Designing a minibinder against a DUF952 protein

The target is a DUF952 domain-containing protein from Actinomycetes.

Target sequence: MWHVTSTRNRASIQAHGLDWRRMGAAPGIAGSSVPEQEGCFLALSEFDSDFFVRMNNTDGPVDVWAVDGVDEGQLLESSEGFRYLPAVIPPERLRLVRKDLPPEPE

Its binding site combines the hydrophobic residues F47, F51, M55 and F82 with polar ones such as D48, R54, N57 and E80. F47, D48, F51 and R54 are helical, F82 lies on a strand, and M55, N57 and E80 sit in loops.

Starting binder: HLTEVEQILEPLKEEFVVELEKAAKAGATVEDLYEILYEYRRKLKRAGKDFAENKGDPKAVAKAQRYQLLIGPKFLKVAHKVKANQ

The two are predicted to dock like this:
Amino acid sequence: MWHVTSTRNRASIQAHGLDWRRMGAAPGIAGSSVPEQEGCFLALSEFDSDFFVRMNNTDGPVDVWAVDGVDEGQLLESSEGFRYLPAVIPPERLRLVRKDLPPEPE
Amino acid sequence: HLTEVEQILEPLKEEFVVELEKAAKAGATVEDLYEILYEYRRKLKRAGKDFAENKGDPKAVAKAQRYQLLIGPKFLKVAHKVKANQ
Repeated sequence: MWHVTSTRNRASIQAHGLDWRRMGAAPGIAGSSVPEQEGCFLALSEFDSDFFVRMNNTDGPVDVWAVDGVDEGQLLESSEGFRYLPAVIPPERLRLVRKDLPPEPE
Repeated sequence: HLTEVEQILEPLKEEFVVELEKAAKAGATVEDLYEILYEYRRKLKRAGKDFAENKGDPKAVAKAQRYQLLIGPKFLKVAHKVKANQ
């Protein structure tokens, strides 16, 4: 599974993992300004992760993290229809696989 | 009850789904579907900005941003089908 988020979260993720409480007002989905869910949004495929990279609506780059040890059955669905894990994911389950991906041109 | 800006945004979302499905049936590639997605993201963003500026609706931009997210799962459903047929 994959998580896409602003590059500004990289240091926090490396130190503490995917913890939505530490990421605060940072966008939940590829810099999205909308869902402040108590959890971590996950793409179930590389295809879905590329969608979130392209949907980056921040003024800055995003990173893609590979996520280990999460089953699809553990995921909840947001009101918008995106899948998320309602838990902190520790840094040992995370691998930075793509970094500094720029936003799409408008 | 839809707000005034949502009366514009909701039909745009519905039109987007129709255009996606029509393009998929006509043999569109995943990249063609992304072009439709970008077009409708721009339409939704413009509608929110126009209402914020012309009608003084301070929530119009945020509602348009929410609609830009709501079209995401609809896009992915069609895109997965097209990818599976490639």

This 86-residue minibinder meets the site with helices 2 and 3. All structures and outcomes here come from structure prediction, and nothing has been measured. Each round makes two binder mutations in the incumbent, the best design so far, and they are carried forward only if the variant ranks higher.

Round 1. What follows from V30->E, in helix 2 against target F47, and K77->Q, in helix 3 with no lasting target contact?

Prediction: The variant ranks lower. Binder E30 still meets target F47, and Q77 stays out of the interface. A charge beside an aromatic ring may be a poor substitute for valine.

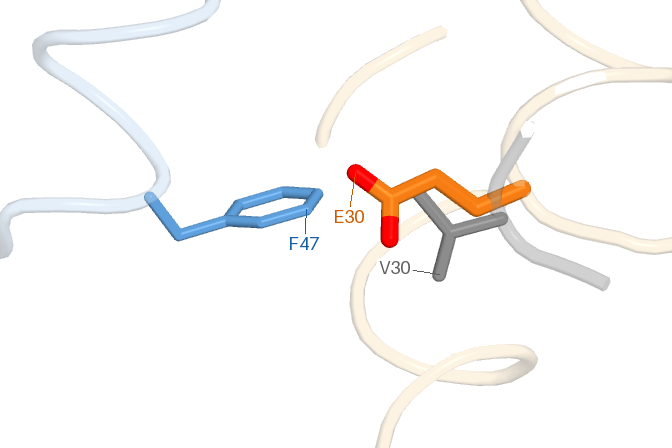
V30->E beside target F47, with the old side chain gray, the new one orange and target residues blue. In every panel, a dashed line is a polar contact in that particular model; the text follows the consensus of the predictions, so the two can differ.

Round 2. Binder R41 in helix 2 rests on target M55, and P73 in helix 3 on target G81 and F82. What do R41->K and P73->D do?

Prediction: The modelled interface improves, and both mutations enter the incumbent. K41 keeps target M55 and hydrogen-bonds to the R54 backbone, while D73 lies against target E80 and F82. Binder Y38 and L76 gain target R54 and F47, respectively. The new bond could help, as could removing a proline from a helix.

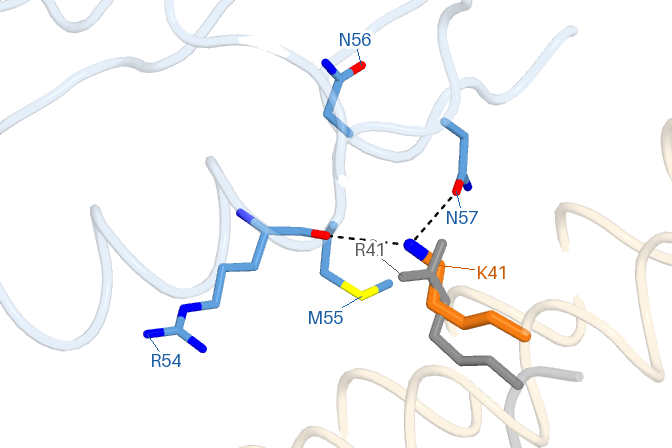
R41->K with target R54, M55 and N57.

Round 3. In helix 3, Q65 hydrogen-bonds to target S33, and L69 touches target E36 and E80. How do Q65->E and L69->Q fare?

Prediction: Computed binding goes down. E65 trades its bond for contact with target S32, Q69 meets target I29 and E80, and binder Y38 loses target R54. The lost bond or the lost hydrophobic surface may be responsible.

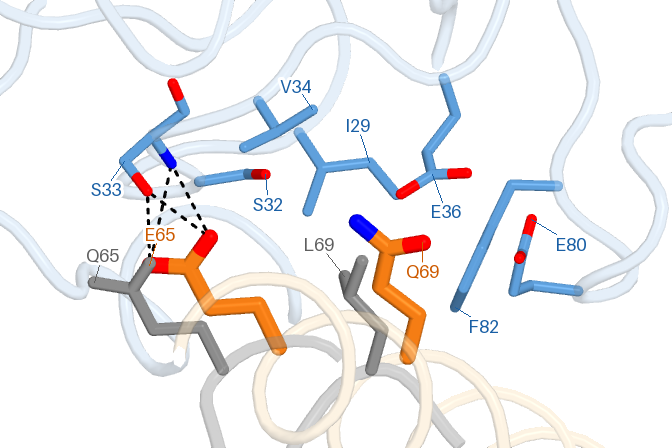
Q65->E and L69->Q with target I29, S32, S33, E36 and E80.

Round 4. What about Y34->W, in helix 2 against target F51 and R54, with Q68->D, in helix 3 where glutamine hydrogen-bonds to target N57?

Prediction: The pair is predicted to destabilize the complex. W34 adds target M55, but D68 only grazes target M55 and N57, and binder Y38 loses target R54. Aspartate may be too short to keep the bond.

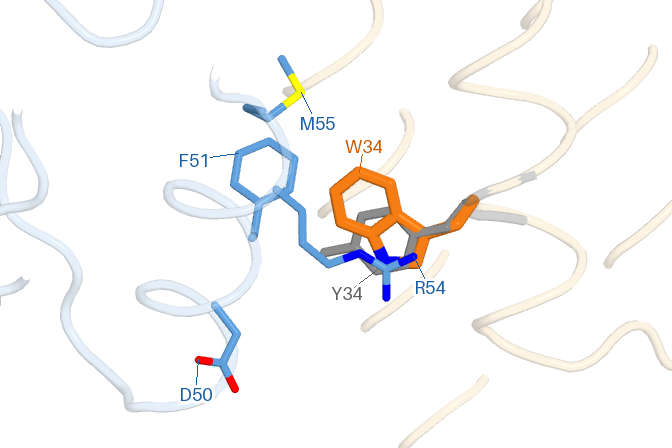
Y34->W with target F51, R54 and M55.

Round 5. In helix 2, Y38 contacts target R54 and E104, while K41 holds target M55 and the R54 backbone. What comes of Y38->L and K41->W?

Prediction: Predicted binding is improved, making this the incumbent. L38 sits against target M55 and E104. W41 spans target I29, M55 and N57 and hydrogen-bonds to N57. Binder Y34 gains target M55 and a bond to the F51 backbone, and binder L37 reaches F51 too. Fuller hydrophobic cover of target M55 is a plausible reason, though neither mutation is tested alone.

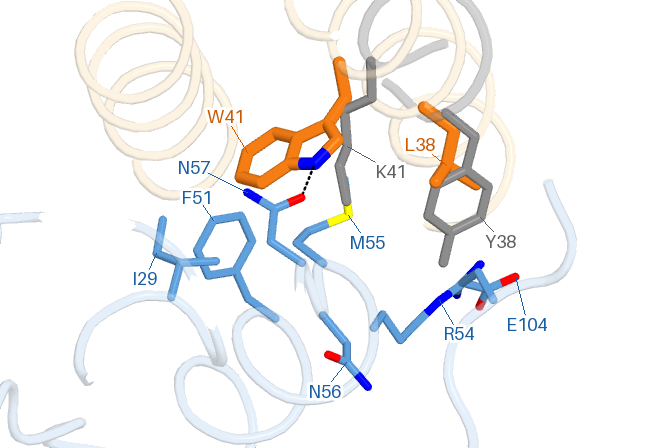
Y38->L and K41->W with target I29, R54, M55, N57 and E104.

Round 6. In helix 3, Y67 has no regular target partner and L70 leans on target E80. What happens with Y67->K and L70->F?

Prediction: The modelled interface deteriorates sharply. K67 finds no partner either, and F70 only brushes target E80. Binder Y34 and L38 lose target M55, and W41 loses target I29. These losses on the other helix suggest a shift in how the binder sits.

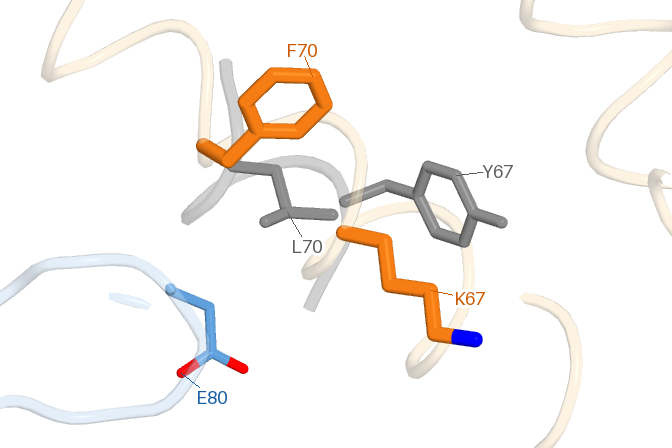
Y67->K and L70->F with target E80.

Round 7. Binder Y34 touches target F51, R54 and M55 and bonds to the F51 backbone, while L69 meets target I29, E80 and F82. Where do Y34->L and L69->Y lead?

Prediction: This design ranks far lower. Y69 adds target A30 and a bond to the I29 backbone, but L34 hardly reaches target R54. Binder L38, W41 and R42 also lose contacts. Leucine lacks tyrosine's reach and hydroxyl, which may loosen helix 2.

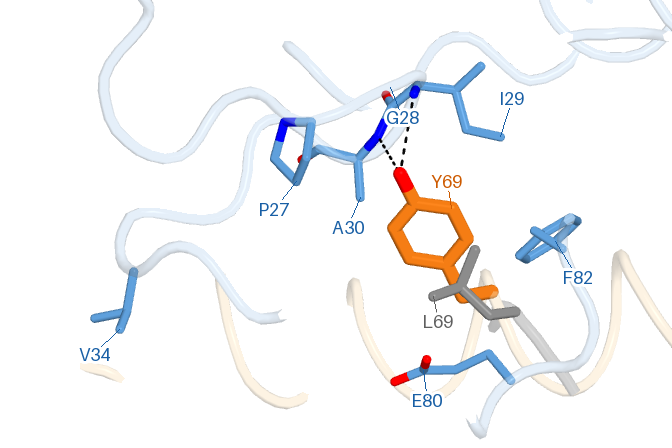
L69->Y with target I29, A30, E80 and F82.

Round 8. Binder W41 covers target I29, M55 and N57, and L70 touches target E80. What if W41->K accompanies L70->F?

Prediction: Predicted binding is essentially unchanged, so the incumbent stays. K41 keeps target M55 and the hydrogen bond to N57, which may suffice, although F70 leaves the interface and other helix 2 contacts disappear. Since L70->F is tolerated here, suspicion for round 6 shifts toward Y67->K or that particular combination.

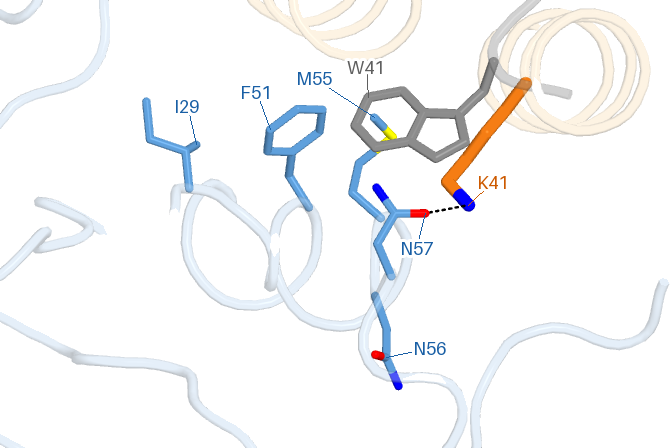
W41->K with target I29, M55 and N57.

Round 9. How does W41->Y, at the same contact with target I29, M55 and N57, combine with F75->Y, in helix 3 against target F51?

Prediction: Computed binding goes down steeply. Y41 loses target I29 but bonds to N57 and the M55 backbone, and Y75 still touches target F51. Binder Y34 lets go of target F51, and L38 of target E104. The added hydroxyl at position 75 may disturb the packing around F51, but its effect is not isolated.

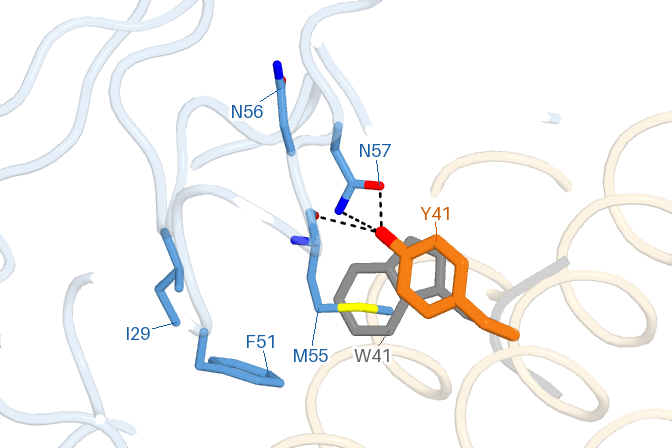
W41->Y with target I29, F51, M55 and N57.

Round 10. In helix 2, R42 bonds to the target P105 backbone and touches E106, while binder Q65 skims target G31, S32 and S33. What do R42->E and Q65->Y bring?

Prediction: Predicted binding is reduced. Y65 bonds to target E36 and the I29 backbone, but E42 disengages, binder W41 loses target I29, and Q68 loses its bond to target N57. The target's acidic tail may repel the new glutamate.

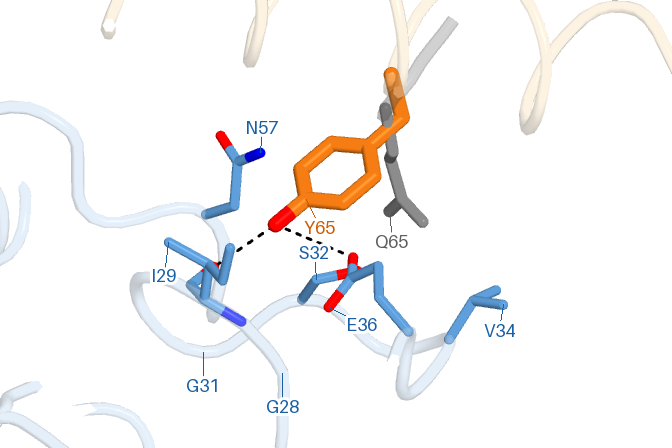
Q65->Y with target I29, S32, E36 and N57.

Round 11. Binder R66 in helix 3 forms a salt bridge with target E80, and W41 lies across target I29, M55 and N57. What is the effect of W41->R and R66->N?

Prediction: They are predicted to destabilize the complex. R41 touches target M55 and bonds to the R54 and M55 backbones, while N66 scarcely meets target E80. Binder Y34 and L38 slip off target M55. Both the missing salt bridge and the thinner packing could contribute.

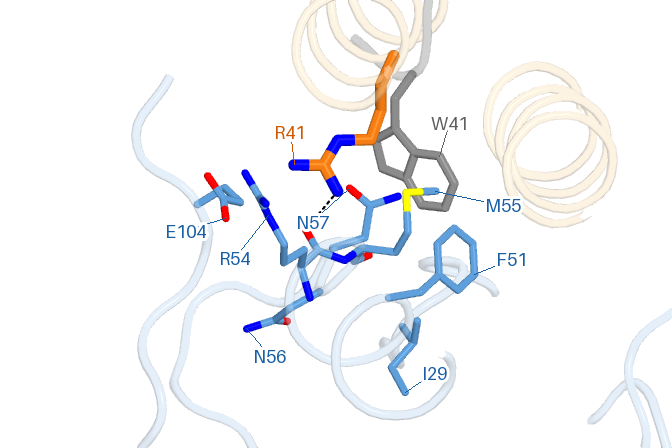
W41->R with target I29, R54, M55 and N57.

Round 12. Binder Q68 bonds to target N57, and D73 rests on target F82. How does the design respond to Q68->L and D73->Y?

Prediction: It ranks lower. Y73 spreads over target E80, G81 and F82, but L68 cannot hydrogen-bond through its side chain, and binder L76 loses target D48. Binder K45 picks up a bond to target N57, so the contacts do not clearly explain the decline.

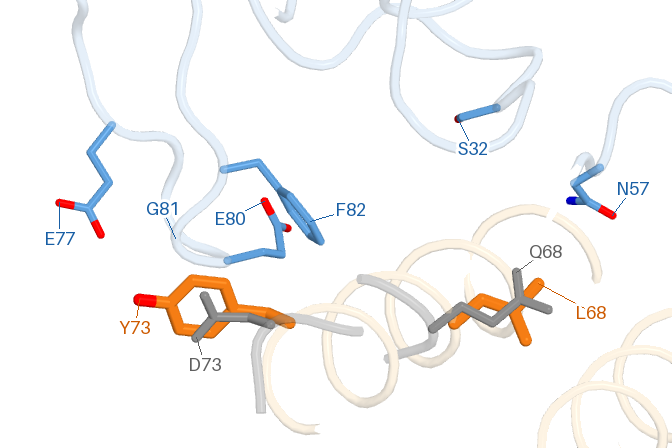
Q68->L and D73->Y with target N57, E80, G81 and F82.

Round 13. What results from Q68->R, at the bond to target N57, and F75->R, at the contact with target F51?

Prediction: Predicted binding is greatly reduced. The binder cannot be placed reliably, so no new contacts can be read. A charge forced against target F51 is one possible cause.

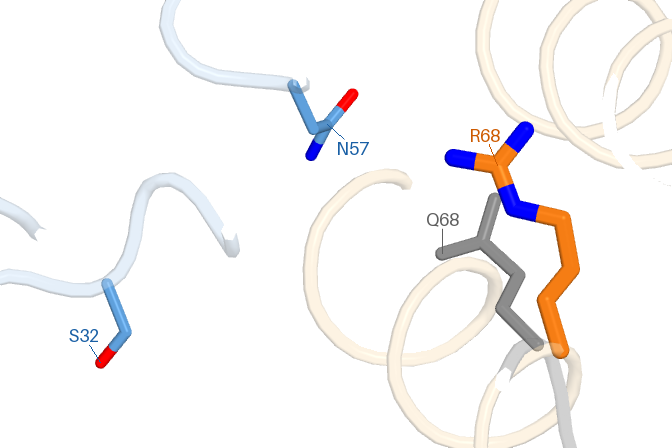
Q68->R with target S32 and N57.

Round 14. Binder Y34 nestles against target F51, R54 and M55, and L70 against target E80. What changes with Y34->Q and L70->K?

Prediction: The modelled interface deteriorates markedly. Q34 touches and bonds to target R54 alone, and K70 makes no lasting contact despite its opposite charge to target E80. As in round 7, losing the ring at position 34 is a likely factor.

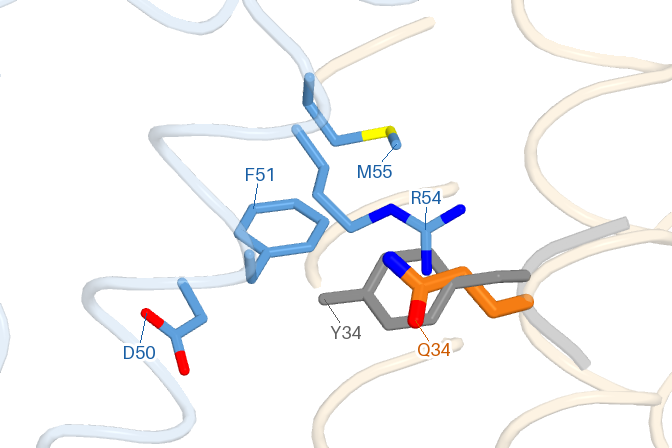
Y34->Q with target F51, R54 and M55.

Round 15. Binder Q68 bonds to target N57, and G72 in helix 3 lightly touches target F51 and F82. How do Q68->N and G72->S compare with the incumbent?

Prediction: Computed binding goes down. S72 settles against target F51, but the shorter N68 loses its partner, and binder Y34 loses target M55 and its bond to the F51 backbone. Even a small side chain at position 72 may crowd this spot.

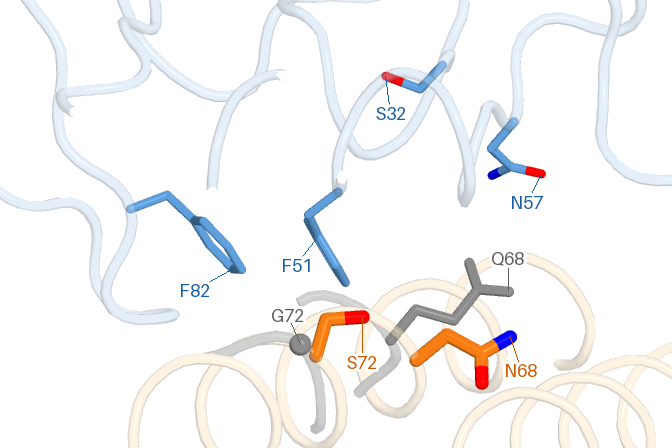
Q68->N and G72->S with target F51, N57 and F82.

Round 16. In helix 3, L69 contacts target I29, E80 and F82, and L76 contacts target F47, D48, F51 and F82. What do L69->F and L76->A produce?

Prediction: The variant ranks much lower, with no trustworthy bound arrangement. Alanine probably leaves a gap among the target's aromatic rings, although the bulkier F69 could also interfere.

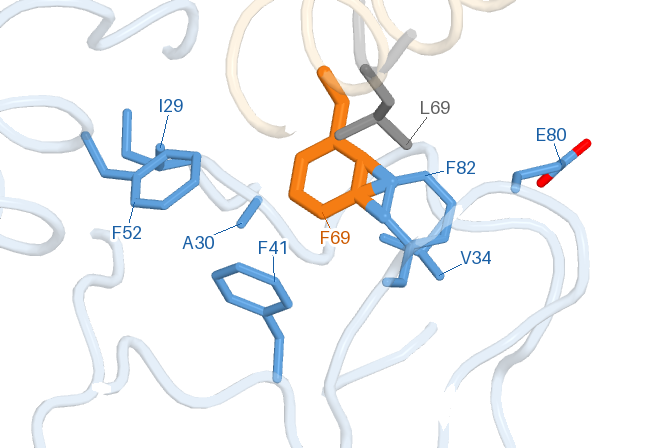
L69->F with target I29, E80 and F82.

Round 17. In helix 2, V30 touches target F47, and E31 forms a salt bridge with target R54. What follows from V30->H and E31->P?

Prediction: The modelled interface deteriorates. H30 keeps target F47, but P31 has no partner. Binder Y34 loses its packing against target F51, and K83 against target F47. Proline removes the salt bridge and may also distort the helix.

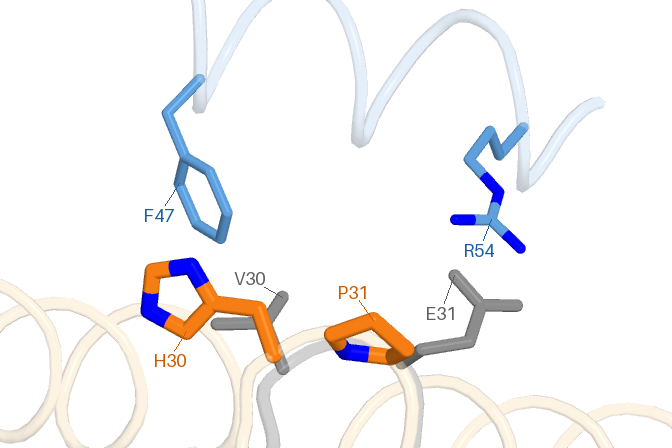
V30->H and E31->P with target F47 and R54.

The best design overall comes from round 5. It ranks higher than the start, has a confidently predicted interface, and carries Y38->L, R41->W (by way of lysine) and P73->D.

Final binder: HLTEVEQILEPLKEEFVVELEKAAKAGATVEDLYEILLEYWRKLKRAGKDFAENKGDPKAVAKAQRYQLLIGDKFLKVAHKVKANQ

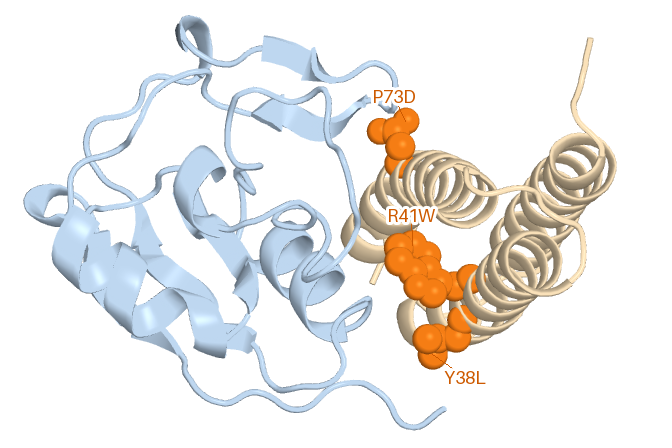
The final complex, with the target pale blue, the binder pale orange and side chains that differ from the start as orange spheres.

The predictions favor a binder that covers the target's hydrophobic residues, although paired mutations make each positional preference an inference. On helix 2, that means valine at 30 for target F47, tyrosine at 34 for target F51 and its backbone, and leucines at 37 and 38 for target M55. Position 41 suits a side chain that touches target M55 and bonds to N57: tryptophan serves, and lysine is comparable in one pairing. On helix 3, the favored residues are leucines at 69 and 76 and phenylalanine at 75 against the target's aromatic rings, with glycine leaving room at 72.

Around this core, the predictions favor salt bridges from binder E31 to target R54 and from binder R66 to target E80, plus hydrogen bonds from binder Q68 to target N57 and from binder R42 to the target P105 backbone. Aspartate is accommodated at 73. They argue against designs that remove the ring at 34, shrink 76, put polar groups at 30 or 75, or place proline at 31. New contacts at one position are a poor guide when established ones vanish elsewhere.